Scientist: What surface does this nanobody cover on its target, a MoeA C-terminal domain-containing protein?

The target reads: MQGILDPRPTIIKARLSCDVKLDPRPEYHRCILTWHHQEPLPWAQSTGNQMSSRLMSMRSANGLLMLPPKTEQYVELHKGEVVDVMVIGRL

The starting binder, numbered sequentially rather than by an antibody scheme, reads: EVQLVESGGGLVQAGDSLRLSCTASGRTSSFSTFAWFRQAPGKEREFVSVIALIDGRTDYADSVRGRFSISADSAKNTVYLQMNSLKPEDTAVYYCAVLDTFFFARADDAGMYNHWGQGTQVTVSS

The predicted pose of the binder on its target:
């Protein structure tokens, strides 16, 4: 039996809700994807250690924000920038 | 550290095909993203194509869509760019780049890639 299905991750584009400082290594942050009326891309809000996001951390994360490592040219990503998010929950 | 070596460039006539190879030495992960960029003399480096190893999705600059095809052979740590129906405006040095994560949102931003090959020259005569 060689019909092994390889479940590929669902990865979509989203806009960052906040500035994000990049690490030397790739990072993956739990986030909540939210679609706004008349906008084609959702917004990704991290549910991490931010104190101001306590209400956000009580909501179920539905995405995993995929952050590239920092480079000499880019040490952070800014709010509104387009990023990649792996879907991990019910949208 | 990852090192990239491009090969397969050369002089061809308009309408011909070429296949470029980019071989990575060192470890790449299943999340790695590979891209081709090109730079003609006196011009800025421009995006050509990208492939994500995790799911094989690809993208292309509009100027090459339908003529170029990117693919990967993970067992050989090699990415290919099949270039068909070549035109004189495709003349450039072609560079391979890699990033060790999934990166499609800004795949056309050369500043986000942290490893680059030395390039291979492609010249298309009319």

Colleague: It covers strands bearing target I11, Y28, M66, E81 to D84 and M86, plus proline-rich loops. All structures and binding effects here are computed, not measured. Each variant is compared with the parent, the best design so far.

Scientist: In the binder, CDR2's D55 bonds to target R8. In CDR3, T101 hydrogen-bonds to target Y28 beside P26 and P68, and M112 rests on P68 and Y74. Is D55E+T101L+M112I predicted to be stickier?

Colleague: No, far less sticky, with no dependable placement on the target. Leucine lacks threonine's hydroxyl, which may contribute.

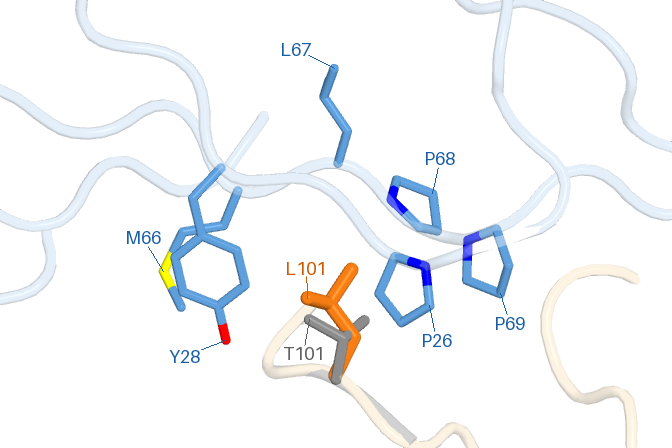
T101L near target Y28 and P68, with the old side chain gray, the new orange and the target blue. These views use one predicted model apiece and draw its polar contacts as dashes; the text follows the consensus of the predictions, so the two can differ.

Scientist: CDR3's A105 nestles against target V82 and V83 and bonds to D84 through its backbone, while G111's backbone bonds to T71. Is A105G+G111S predicted better, worse or tied?

Colleague: Much worse, and its position is uncertain. Removing alanine's methyl could loosen the fit, or serine could disturb a turn.

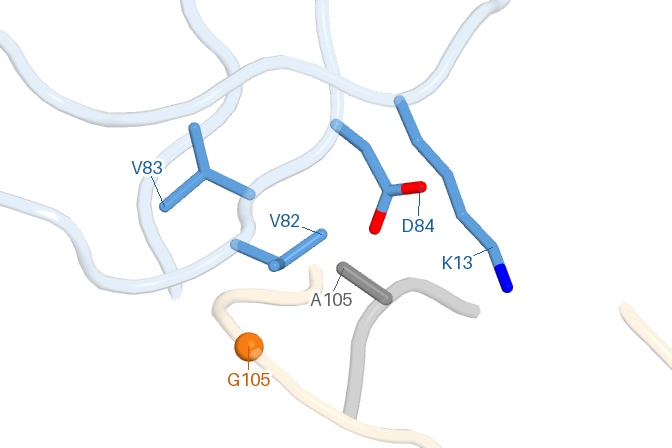
A105G overlaid on the parent's pose, near target V82, V83 and D84.

Scientist: CDR2's R57 bonds to target I11's backbone, T101 to Y28, and CDR3's R106 forms a salt bridge with E81. Does R57Y+T101A+R106K enhance modelled binding?

Colleague: No, it is greatly diminished, without a reliable pose. Three polar contacts change together, so none can be singled out.

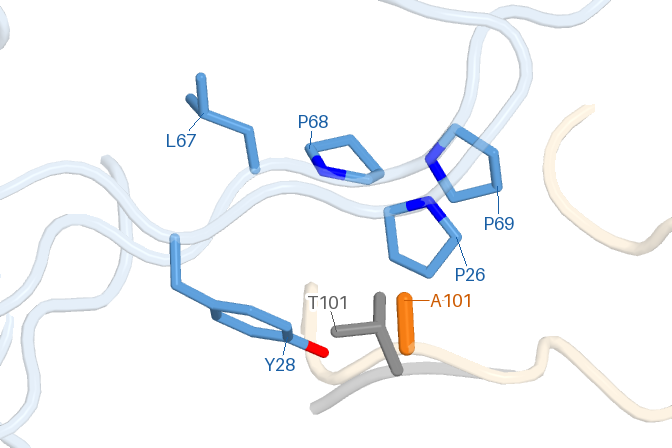
T101A near target P26, Y28 and P68.

Scientist: CDR2's I54 touches target P9. In CDR3, F102 covers I11, M66 and D84, and D109 hydrogen-bonds to Y74. Does I54Y+F102Y+D109F show higher predicted affinity than the parent?

Colleague: Yes, and it becomes the parent. Y54 spreads across target R8, P9, I11 and M86 and bonds to P9's backbone. Y102 keeps the old contacts, and F109 leans on Y74 without the hydrogen bond. Broader aromatic contact may outweigh the lost D55 and G111 interactions, though the substitutions share the credit.

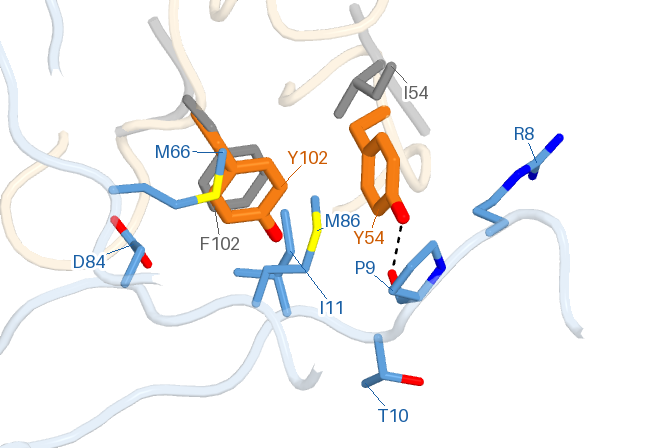
I54Y and F102Y near target R8, P9, I11 and M86.

Scientist: In CDR3, F104's backbone bonds to target D84, and N114 grazes P69. By your estimate, does F104L+N114Q strengthen, weaken or preserve binding?

Colleague: It is predicted to strengthen it, so both carry forward. L104 keeps the backbone bond, and Q114 settles against P69, perhaps thanks to its longer reach.

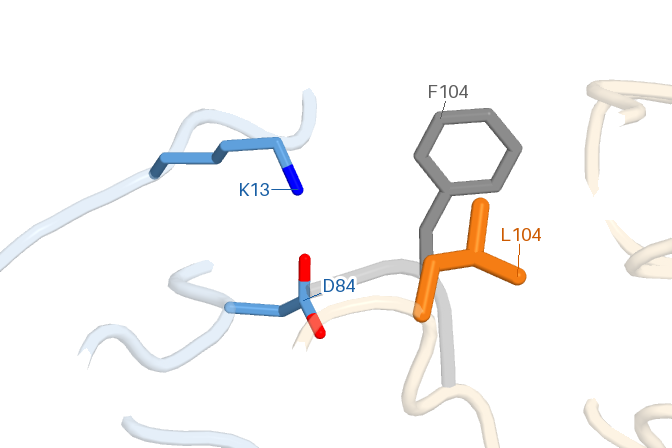
F104L near target K13 and D84.

Scientist: CDR3's F103 now only brushes target P68 and D84. Is F103N a gain-of-affinity substitution?

Colleague: Yes, predicted affinity improves, giving a new parent. N103 merely skims D84, so contacts don't explain the gain. The ring was apparently dispensable.

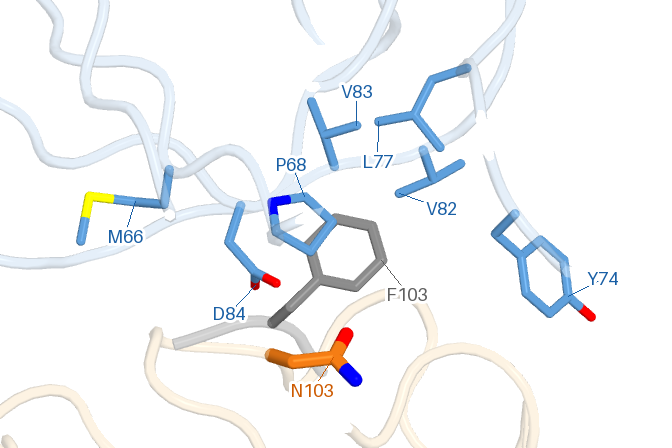
F103N near target P68 and D84.

Scientist: L104 holds target D84 through its backbone. Is L104W predicted to be stickier?

Colleague: No, about equally sticky, so leucine stays. The bond persists, and binder R106 gains one to target V82's backbone. A main-chain contact plausibly leaves some freedom in the side chain.

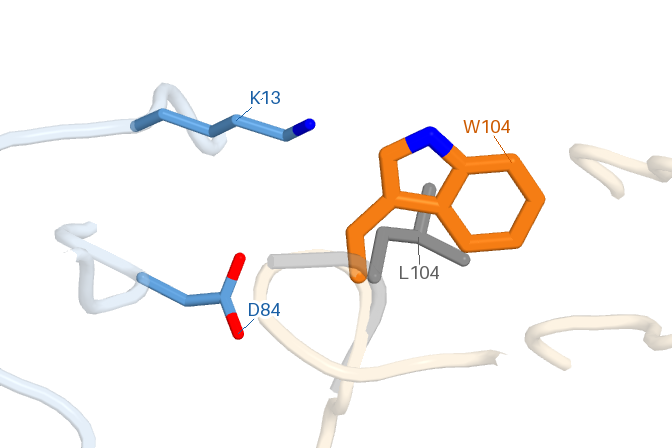
L104W near target K13 and D84.

Scientist: CDR3's L99 lies against target P68 and P69, T101 bonds to Y28, and L104 to D84. How would you tag L99F+T101N+L104I: better, worse or tie?

Colleague: Far worse in the prediction, with no settled pose. Phenylalanine might crowd the prolines, or asparagine might miss Y28.

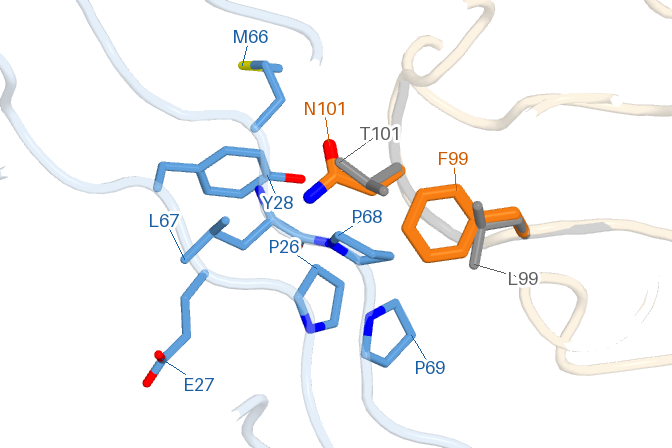
L99F and T101N overlaid on the parent's pose, near target Y28, P68 and P69.

Scientist: CDR1's T28 makes no lasting target contact, while A105 meets V82, V83 and D84. Is predicted binding enhanced by T28I+A105P?

Colleague: No, sharply diminished. The binder shifts, and neither new residue holds the target steadily. Binder G111 loses its bond to T71, which the parent had regained, and Q114 leaves P69. Proline lacks a backbone NH, probably breaking the link to D84.

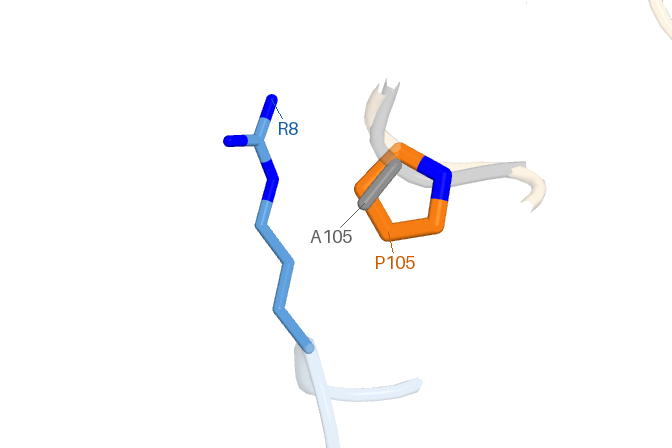
A105P near target R8, with the parent overlaid on the variant's pose.

Scientist: Y54 spans target R8, P9, I11 and M86, and M112 touches P68 and Y74. Does Y54R+M112R show enhanced predicted affinity?

Colleague: No, it is much diminished, and no trustworthy pose emerges. Both substitutions bring charge to largely nonpolar patches, and R54 may also repel target R8.

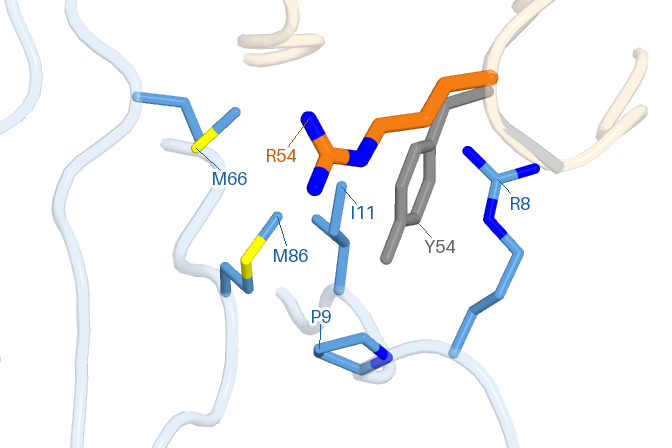
Y54R overlaid on the parent's pose, near target R8, I11 and M86.

Scientist: Take A105P alone, at that contact with target V82, V83 and D84. Does it strengthen, weaken or preserve binding?

Colleague: It weakens it greatly, by this estimate, leaving the placement uncertain. Proline alone suffices, consistent with a need for that backbone hydrogen bond.

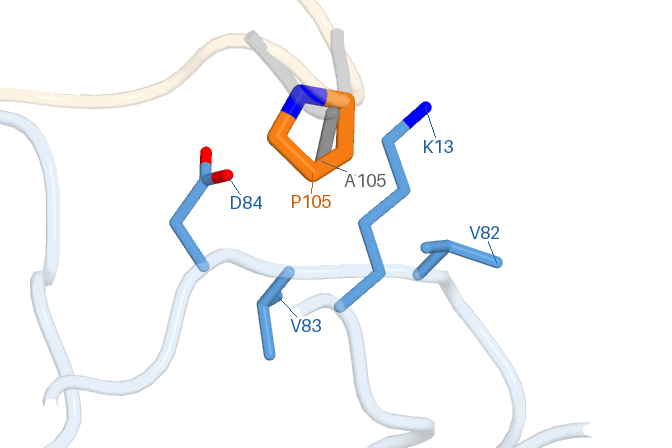
A105P overlaid on the parent's pose, near target V82, V83 and D84.

Scientist: CDR2's A52 has no stable contact, Y102 rests on target I11 and D84, and L104 bonds to D84. Does A52S+Y102V+L104F gain affinity?

Colleague: No, predicted affinity drops steeply. Yet V102 touches I11, M66 and D84, F104 keeps the bond, and S52 stays off the target. The contacts don't account for the drop.

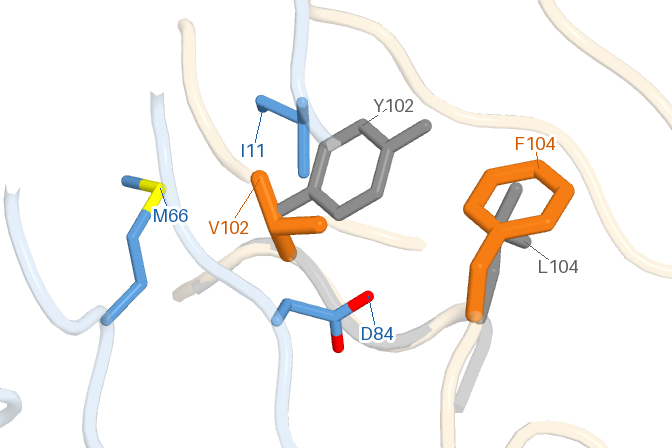
Y102V and L104F near target I11, M66 and D84.

Scientist: Y54 bonds to target R8 and P9, R106 pairs with E81, and Q114 touches P69. Is Y54I+R106Y+Q114I expected to be stickier?

Colleague: No, much less sticky, with no convincing placement. Isoleucine at 54 served in the starting design, so losing the salt bridge may add to the cost.

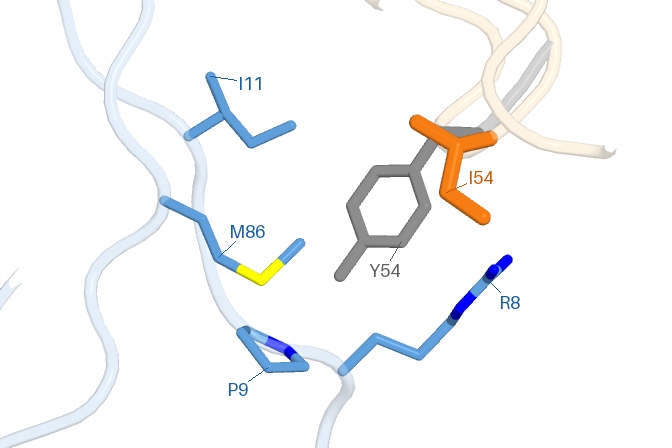
Y54I overlaid on the parent's pose, near target P9, I11 and M86.

Scientist: CDR1's F31 covers target Y28, M66 and M86, and Y102 meets I11 and D84. Is F31V+Y102M predicted better, worse or tied?

Colleague: Far worse, and the pose is unresolved. Removing both rings probably leaves this hydrophobic face poorly covered.

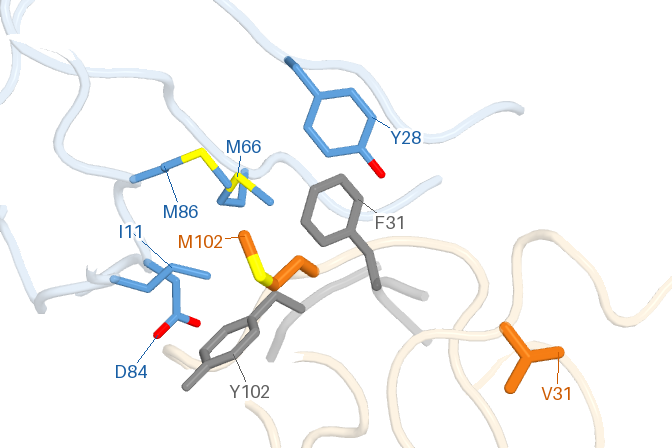
F31V and Y102M overlaid on the parent's pose, near target I11, M66 and M86.

Scientist: Y54 bonds to target P9's backbone, F109 leans on Y74, and Q114 on P69. Does Y54W+F109M+Q114F enhance computed binding?

Colleague: No, it falls markedly, without a dependable pose. Tryptophan is bulkier than tyrosine and lacks its hydroxyl, but the other substitutions could equally be responsible.

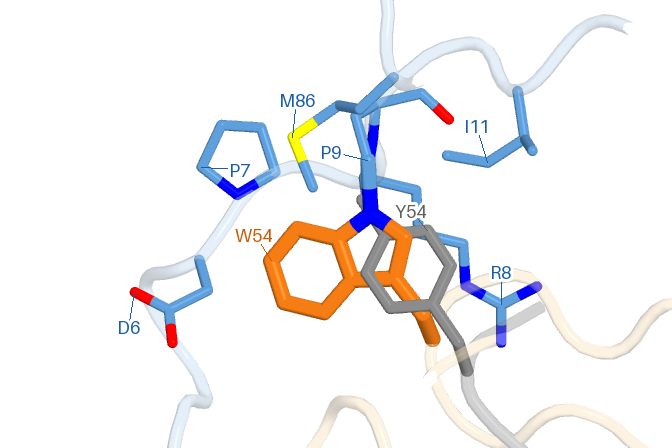
Y54W near target R8, P9 and I11.

Scientist: T101 bonds to target Y28, Y102 touches I11 and D84, and G111 bonds to T71. Does T101I+Y102R+G111L exceed the parent's predicted affinity?

Colleague: No, it falls far below, and its placement is unclear. A lost hydroxyl, a charge beside I11 or a crowded turn could each contribute.

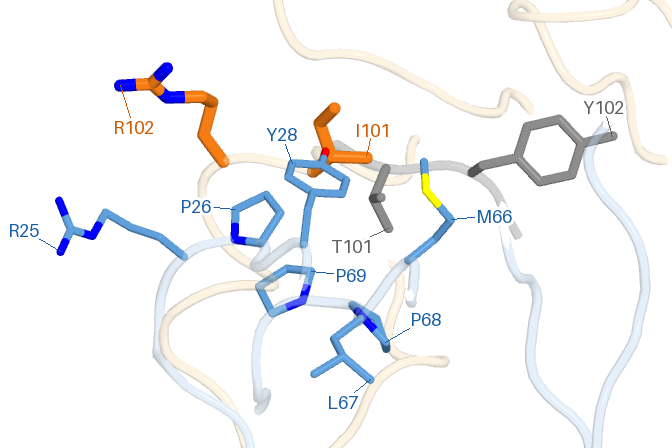
T101I and Y102R overlaid on the parent's pose, near target P26, Y28 and M66.

Scientist: Which design comes out best?

Colleague: The one carrying I54Y+F102Y+F103N+F104L+D109F+N114Q. It is predicted to bind far better than the start, with moderate confidence in its interface.

Its sequence is: EVQLVESGGGLVQAGDSLRLSCTASGRTSSFSTFAWFRQAPGKEREFVSVIALYDGRTDYADSVRGRFSISADSAKNTVYLQMNSLKPEDTAVYYCAVLDTYNLARADFAGMYQHWGQGTQVTVSS

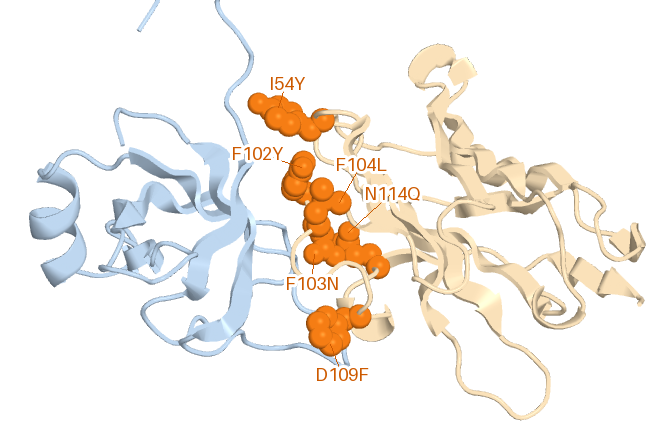
The final complex, target pale blue and binder pale orange, with changed side chains as orange spheres.

Scientist: What does this target want from a binder?

Colleague: The predictions favor aromatics at binder 31, 54 and 102 over the face around target I11 and M86, and F109 against Y74. They favor backbone bonds from 104 and 105 to target D84, with alanine at 105, leucine or tryptophan at 104, and asparagine over phenylalanine at 103. Binder L99, M112 and Q114 cover target P68 and P69, while R57, T101, R106 and G111 supply polar links to I11, Y28, E81 and T71.

The clearest thing to avoid is proline at 105. Charging the nonpolar contacts, removing the ring at 102 or replacing T101 also accompanies large predicted losses, though only in combination with other substitutions.